# Meeting a lysine-lined helix: a binder for an Ilyobacter acetyltransferase

The target, a GCN5-related N-acetyltransferase from Ilyobacter: MIVRLGKIEDVEGIKNLYKNAAYEGSGLPILKNEITREYVEGFVKKAIDSGIIVVAEVEGKIIGELHGCRENFYLFDHVISDINIAVLREYRGMGLGKSLFKYFFKKVNKMKDIMRLEVLVRESNPRAIYFYEKVGFIKEGRLRGRIKNFRDELESDIMMGWVKI

The starting binder, a minibinder of 81 residues: SLNINIILKVLEAEYSREGEYYIIEVDVEFEEEEYADQDVIHVFIYKDKDDYLEAKKALEENFEEFKQNYSKLQEFAEKYQ

Predicted complex (target, then binder):
């Protein structure tokens, strides 16, 4: 399998990945019925234009995706935010997340104007928090009641940041 | 004609919820910045230790050829996947 930059031709494959990966406890902040072509095309275009998008594939099938987007406003153009990662359920636990982030960080290090990465991780997901700490993110705050779970209960997110140097 | 930096990163074992896996990563980086969007990581994952050892040995024995000829690494990746 290979890890490479995502491209606009990947939209349908990424949509299929997201529909597979969006389940209770997945960590994706979106429901299956909210995963439309328009939604996926929107973040793919934004990440290509001003951010980073990375895919893992096997024989043309998209099995993993990691992206982050940059704001258009000058005061935030050093920040990549809206970082999301999805891995096909049958490929989870095989280190693909690490491989995707390895590629992502290589791109970030070559982008001299990027100084900060931001992720939001549900407080109830200690495994994801541990993963982000292992790749160099630091907890920066708790956002109370920021997201609803699948039972319509409020949960809190942990803001985690990575700052270059 | 393109300068390619190929980095072999061999892992002996990784652990997952489904058991022990063996992973080899081969980083392919184009030295010219205008071609950096073609950078790729080849990832080889094995459940069978003997398959991993065979792939690892073949990678190590041919690594200098792969550094000189990326198409040979691509052929190898098709064979050992």
């Amino acid at each position: 399998m290979i890890v490479r930059l995502g491209k606009i031709e990947d939209v349908e494959g990424i949509k299929n990945l997201y529909k597979n990966a969006a389940y209770e406890g997945s960590g994706l902040p979106i429901l299956k019925n909210e995963i439309t072509r328009e939604y996926v095309e929107g973040f793919v275009k934004k990440a290509i234009d001003s951010g980073i998008i990375v895919v893992a594939e096997v024989e043309g099938k998209i099995i993993g995706e990691l992206h982050g987007c940059r704001e258009n406003f000058y005061l935030f153009d050093h920040v990549i935010s809206d970082i999301n990662i999805a891995v096909l359920r049958e490929y989870r636990g095989m280190g693909l997340g690490k491989s995707l982030f390895k590629y992502f960080f290589k791109k970030v290090n070559k982008m001299k104007d990027i100084m900060r990465l931001e992720v939001l991780v549900r407080e109830s997901n200690p495994r994801a928090i541990y993963f982000y700490e292992k790749v160099g993110f630091i907890k920066e705050g708790r956002l109370r009641g920021r997201i609803k779970n699948f039972r319509d209960e409020l949960e809190s997110d942990i803001m985690m940041g990575w700052v270059k140097i | 004609s393109l300068n390619i930096n190929i980095i072999l990163k061999v892992l002996e074992a990784e652990y997952s919820r489904e058991g022990e896996y063996y992973i080899i990563e081969v980083d392919v980086e184009f030295e010219e910045e205008e071609y950096a969007d073609q950078d790729v990581i080849h990832v080889f994952i094995y459940k069978d230790k003997d398959d991993y050892l065979e792939a690892k040995k073949a990678l190590e024995e041919n690594f200098e050829e792969f550094k000189q000829n990326y198409s040979k690494l691509q052929e190898f990746a098709e064979k050992y996947q």

The structures here are predicted, and the binding outcomes are computed from them; nothing was measured.

The site combines three surfaces of the target. An edge strand, Met1 to Leu5, offers its backbone and some greasy side chains. A loop brings Met94 and Gly95. A helix carries a run of lysines: Lys98, Lys102, Lys106 and Lys110. In the starting model, the binder's strand 3 pairs with the target's edge strand, while acidic residues on its strand 2 face the lysines.

Each round makes two replacements in the parent, the best design so far.

## The strand that pairs with the target

The first round combines Ile41 to Trp with Val43 to His. Predicted binding to the target goes sharply downward, so the parent stays. In the parent, both residues sit on strand 3 and share backbone hydrogen bonds with the target, Ile41 with Val3 and Val43 with Met1. Ile41 also packs against Lys102 and Tyr103. The variant has no reliable predicted pose, so its new contacts can't be read. Trp is much bulkier than Ile, which may be hard to fit here.

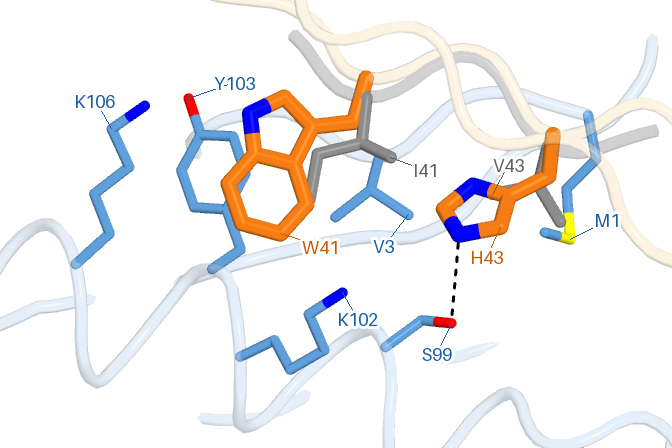
Ile41 to Trp and Val43 to His, with old side chains in gray, new ones in orange and the target's residues, including Val3, Lys102 and Tyr103, in blue. Each close-up shows one of several predicted models, with close polar atoms joined by dashes; a bond that most other predictions lack is treated as absent in the text.

## The binder's helices

The next round takes Glu75 to Ala and Tyr80 to Phe, both on helix 2. Benchmarked against the parent, the variant ranks far higher for predicted binding and becomes the new parent. Neither position steadily touches the target before or after. Elsewhere, the binder's Glu14 gains a salt bridge with the target's Lys102, and Glu18 now packs on Met94 and Gly95. How the helix changes lead to this is not visible in the contacts.

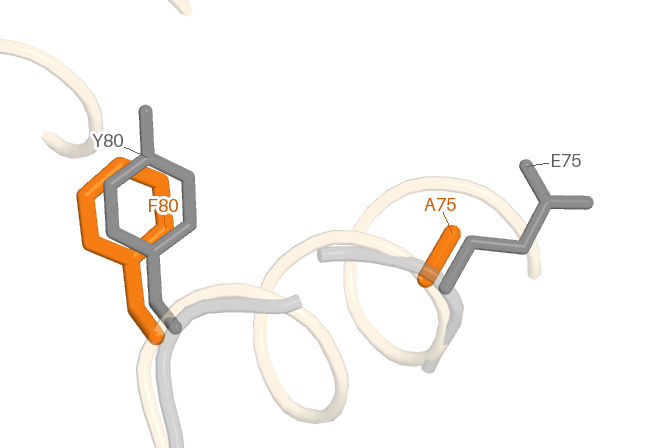
Glu75 to Ala and Tyr80 to Phe, with no target residue close enough to be drawn.

Phe63 to Lys on helix 1 now joins Lys72 to Phe on helix 2. Against the target, the pair makes for a better binder by prediction, and it is carried forward. Again, neither residue has a steady target contact in either version. The one recorded change is a small loss: the binder's Glu29 no longer packs against Lys106, though its salt bridge there remains. The contacts don't explain the gain.

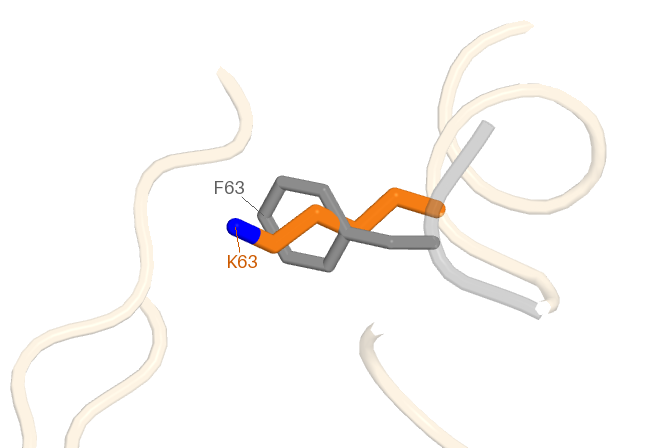
Phe63 to Lys on helix 1, with no target residue close enough to be drawn.

## Acids facing the lysine helix

Two strand 2 acids change next: Glu25 to Asp and Glu29 to Tyr. Predicted binding goes steeply downward, and the parent stays. Asp25 keeps the hydrogen bond to the target's Ser99 but loses Glu25's salt bridge with Lys102. Tyr29 gives up salt bridges with Lys106 and Lys110 for a faint touch on Lys106. Weaker charge pairing with the lysines is a likely reason, though the two changes can't be separated.

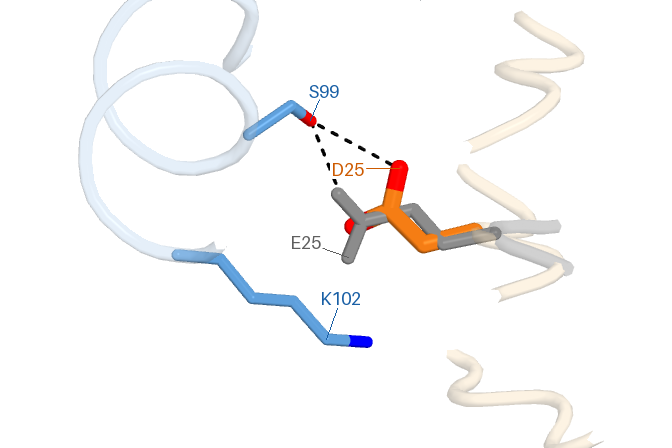
Glu25 to Asp, beside the target's Ser99 and Lys102.

The following round pairs Glu18 to Lys with Ile41 to Asp. Benchmarked against the parent, this variant ranks far lower for predicted binding and is dropped. Lys18 still packs on Met94 but loses the salt bridge with the target's Lys98. Asp41 keeps its backbone bond with Val3 and gains a salt bridge with Lys106. Yet the whole pose shifts, and the binder's Glu25 and Glu29 lose salt bridges. The acid gained at 41 perhaps doesn't repay the charge pairing lost around it.

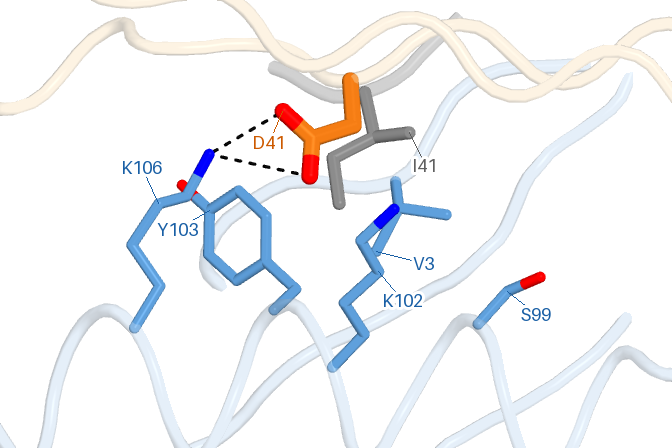
Ile41 to Asp, near the target's Val3, Lys102, Tyr103 and Lys106.

Glu25 to Leu is then tried with Ile45 to Glu. Against the target, the pair makes for a far worse binder in the predictions, and the parent holds. Glu25 had bonded to Ser99 and Lys102, while Ile45 had packed on Met1 and Met94. The variant gives no trustworthy pose. One plausible reading is a mismatch at both ends: a greasy residue facing a lysine, and a charge facing methionines.

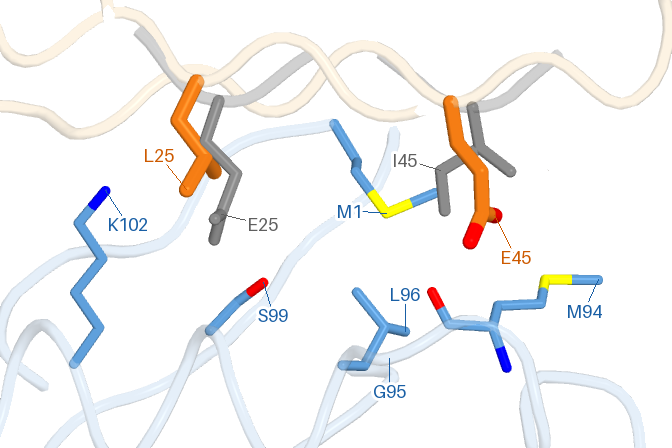
Glu25 to Leu and Ile45 to Glu, laid onto the earlier design's pose, near the target's Met1, Met94, Ser99 and Lys102.

## Loops, strand ends and the chain's tail

Asp37 to Glu, in a loop, comes with Val43 to Phe on strand 3. Predicted binding moves downward, and the parent remains. Glu37 packs on the target's Leu5, which Asp37 only grazed. Phe43 keeps the backbone bond and packing with Met1 and adds Gly95, Leu96 and Ser99. On paper this is a richer interface, so the contacts don't account for the drop.

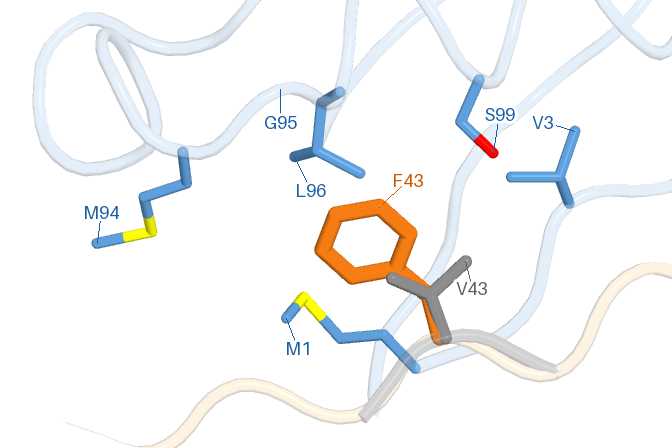
Val43 to Phe, near the target's Met1, Gly95, Leu96 and Ser99.

Glu18 to Val and Asp27 to Pro make up the next round. Benchmarked against the parent, the variant ranks lower for predicted binding and isn't kept. Val18 still packs on Met94 and Gly95 but can't form the salt bridge with the target's Lys98. Pro27 loses all steady contact, including the salt bridge with Lys106. Two negative charges facing lysines are gone, which probably contributes.

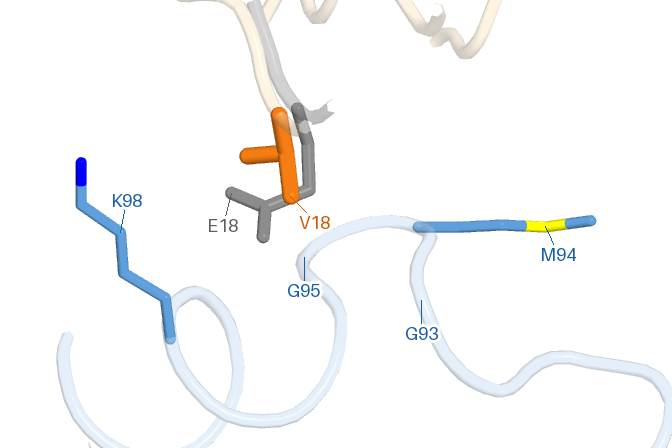
Glu18 to Val, near the target's Met94, Gly95 and Lys98.

Next come Ile23 to Val on strand 2 and Gln81 to Lys at the chain's end. Against the target, they make for a binder predicted to be about unchanged, and the parent stays. Val23, slightly smaller, touches Met94 as lightly as Ile23 did. Lys81 forms a salt bridge with the target's Glu59, where Gln81 made only slight contact. That new bond seems to add little, perhaps because it lies at the edge.

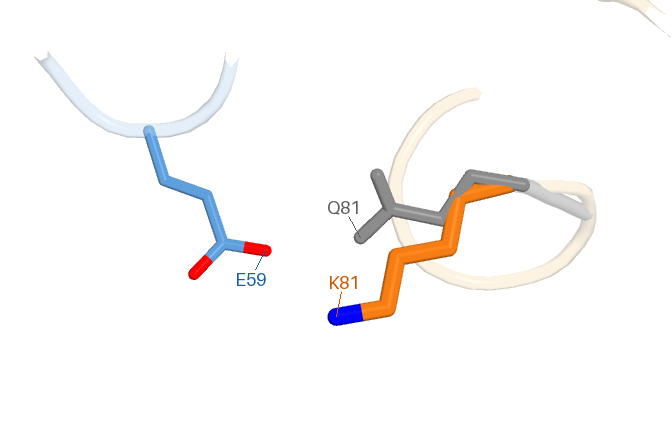
Gln81 to Lys, beside the target's Glu59.

Leu8 to Ile is paired with Glu14 to Ser. The predictions show next to no change in binding, and the parent is kept. Position 8 has no steady target contact either way. Ser14 replaces Glu14's salt bridge with a hydrogen bond to the same residue, the target's Lys102, and the binder's Asp27 picks up a salt bridge there. Lys102 therefore keeps polar partners, which may explain the even result.

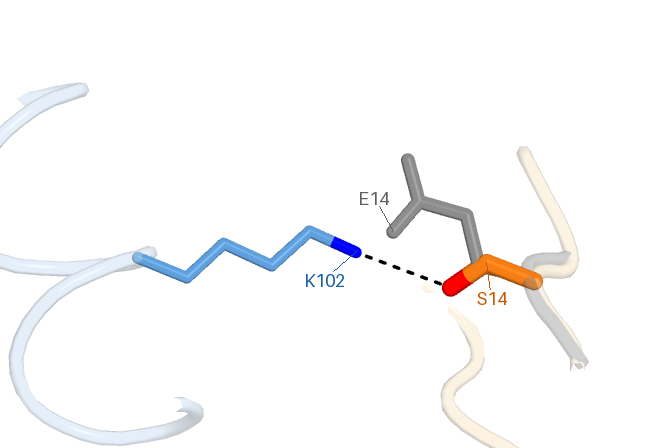
Glu14 to Ser, beside the target's Lys102.

## Greasy contacts and charged neighbors

Ile41 to Leu now meets Ala75 to Glu, which restores the starting residue at 75. Benchmarked against the parent, the variant ranks about equally for predicted binding, and the parent stays. Leu41 keeps the backbone bond with Val3 and packs on Val3, Ser99 and Lys102, losing Tyr103. Leu and Ile are alike in size and greasiness, which fits the small effect. Glu75 still touches nothing on the target.

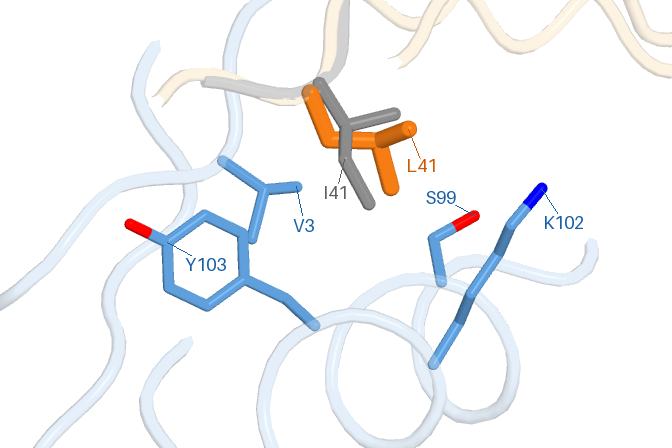
Ile41 to Leu, near the target's Val3, Ser99, Lys102 and Tyr103.

The next pair is Asp27 to Pro and Ile45 to Gln. Against the target, it makes for a far worse binder by prediction, and the parent holds. Pro27 again loses its contacts with Lys106. Gln45 still packs on Met1 and Met94, and its side chain adds a hydrogen bond to Met94's backbone. The lost charge at 27 may matter, but a polar group among methionines could too.

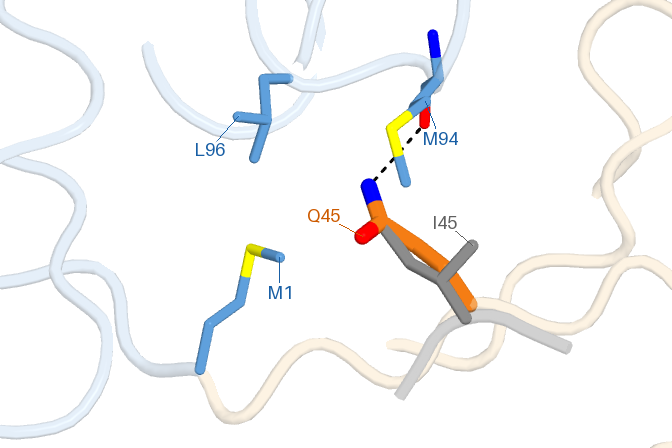
Ile45 to Gln, near the target's Met1, Met94 and Leu96.

Asp27 to Arg joins Glu29 to Tyr. Predicted binding heads far downward, and the parent stays. Arg27 puts a positive charge close to the target's Lys102, where Asp27 had paired with Lys106. Tyr29 packs on Lys106 but loses the salt bridges with Lys106 and Lys110. Repulsion and lost charge pairing together offer a reasonable explanation.

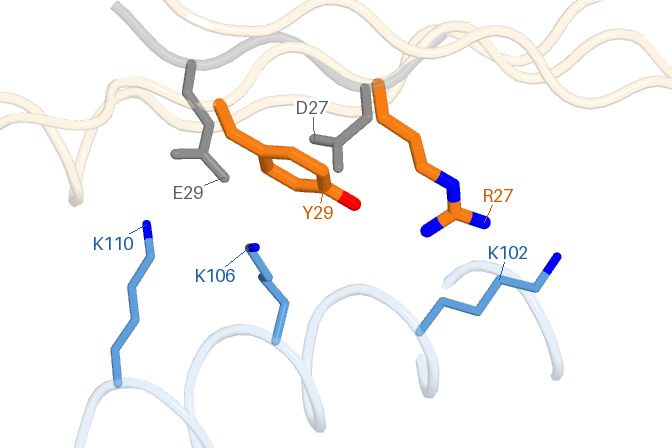
Asp27 to Arg and Glu29 to Tyr, facing the target's Lys102, Lys106 and Lys110.

Glu18 to Leu is tested with Ile23 to Val. Benchmarked against the parent, the variant ranks lower for predicted binding and goes no further. Leu18 packs on Met94 but loses Gly95 and the salt bridge with the target's Lys98. Val23 again touches Met94 only lightly. The missing charge at 18 is the likelier cause, since greasy packing there survives in part.

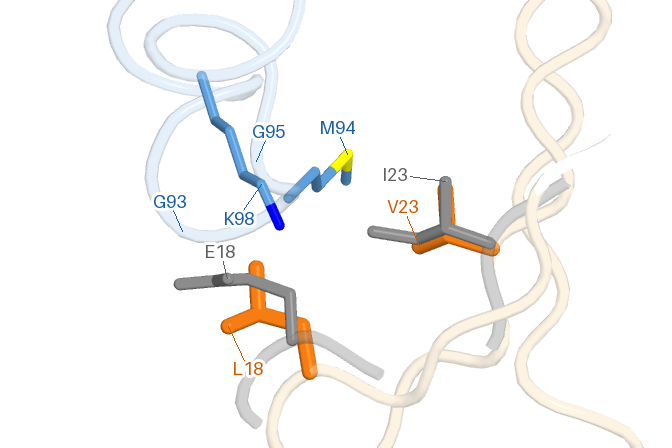
Glu18 to Leu and Ile23 to Val, near the target's Met94, Gly95 and Lys98.

Glu14 to Ser returns, this time with Ile41 to Leu. Against the target, the pair makes for a nearly unchanged binder in the predictions, and the parent remains. Ser14 hydrogen-bonds to Lys102, and Leu41 keeps its backbone bond with Val3. The binder's Asp39 also gains a salt bridge with the target's Lys107. Both replacements preserve the general character of the contacts they replace, which suits the flat result.

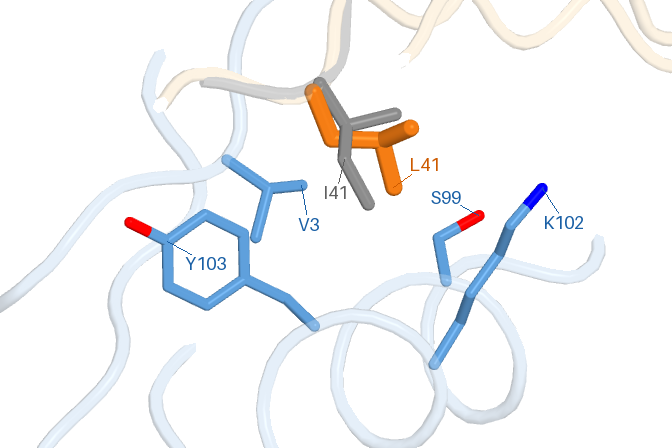
Ile41 to Leu, near the target's Val3, Ser99, Lys102 and Tyr103.

Asp39 to Arg, in the loop before strand 3, comes with Ile45 to Gln. Predicted binding falls a long way, and the parent stays. Arg39 keeps its backbone hydrogen bond to Tyr103 but trades a salt bridge with the target's Lys110 for like charges near Lys106 and Lys110. Gln45 makes the same contacts as before. Charge repulsion at 39 is a probable factor, with the share due to 45 unknown.

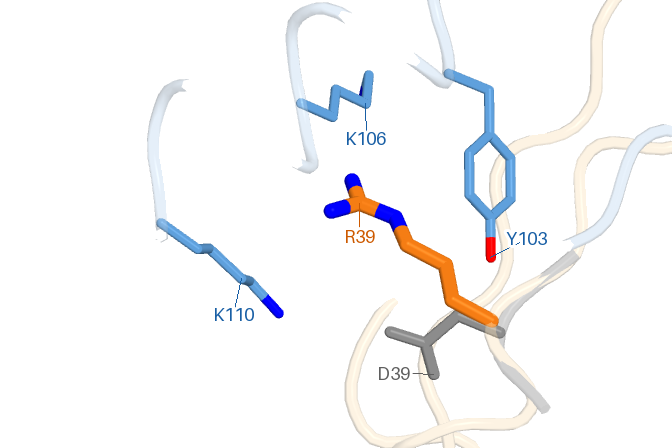
Asp39 to Arg, near the target's Tyr103, Lys106 and Lys110.

Glu29 to Asp is combined with Ile45 to Arg. Benchmarked against the parent, the variant ranks far lower for predicted binding and is set aside. Asp29 keeps both salt bridges, with Lys106 and Lys110. Arg45 holds on to Met94 but loses Met1. Placing a charged side chain in a greasy spot may be the problem, though the shorter acid at 29 can't be ruled out.

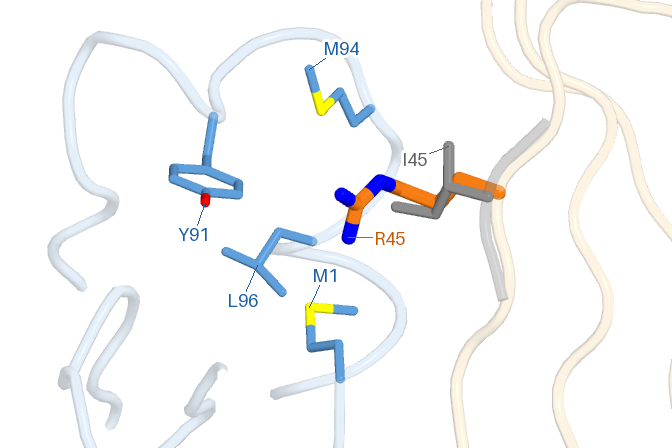
Ile45 to Arg, near the target's Met1, Tyr91, Met94 and Leu96.

## The whole interface

The best design is therefore the parent from the second helix round. It differs from the start by Phe63 to Lys, Lys72 to Phe, Glu75 to Ala and Tyr80 to Phe, and it ranks far better in predicted binding.

The final binder: SLNINIILKVLEAEYSREGEYYIIEVDVEFEEEEYADQDVIHVFIYKDKDDYLEAKKALEENKEEFKQNYSFLQAFAEKFQ

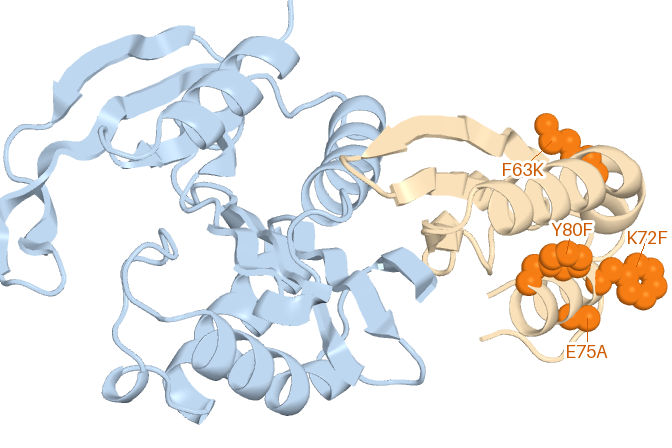
The final complex, with the target in pale blue, the binder in pale orange and the side chains that differ from the start as orange spheres.

## What this target wants from a binder

The predictions favor negative charge facing the target's lysine helix. Glu18, Glu25, Asp27, Glu29 and Asp39 carry this part, and every variant that removes one of those charges ranks lower, though always alongside a second change. Positive charge at 18, 27 or 39 is best avoided. Position 14 is more forgiving, since Ser does about as well as Glu.

Strand 3 should keep pairing with the target's edge strand. Position 41 accepts Ile or Leu, while Trp and Asp appear only in much weaker pairs. Val43 looks best left alone, as His and Phe both come in losing pairs. Ile45 appears to want a greasy side chain against Met1 and Met94: Glu, Gln and Arg all fall in far weaker pairs, but none was tried alone.

Finally, the only gains come from helix positions without steady target contact. Those residues deserve attention too, even though the contacts don't say why they help, and Glu at 75 does about as well as Ala when paired with Leu41. Extra contacts, as with Phe43, are no guarantee of better predicted binding.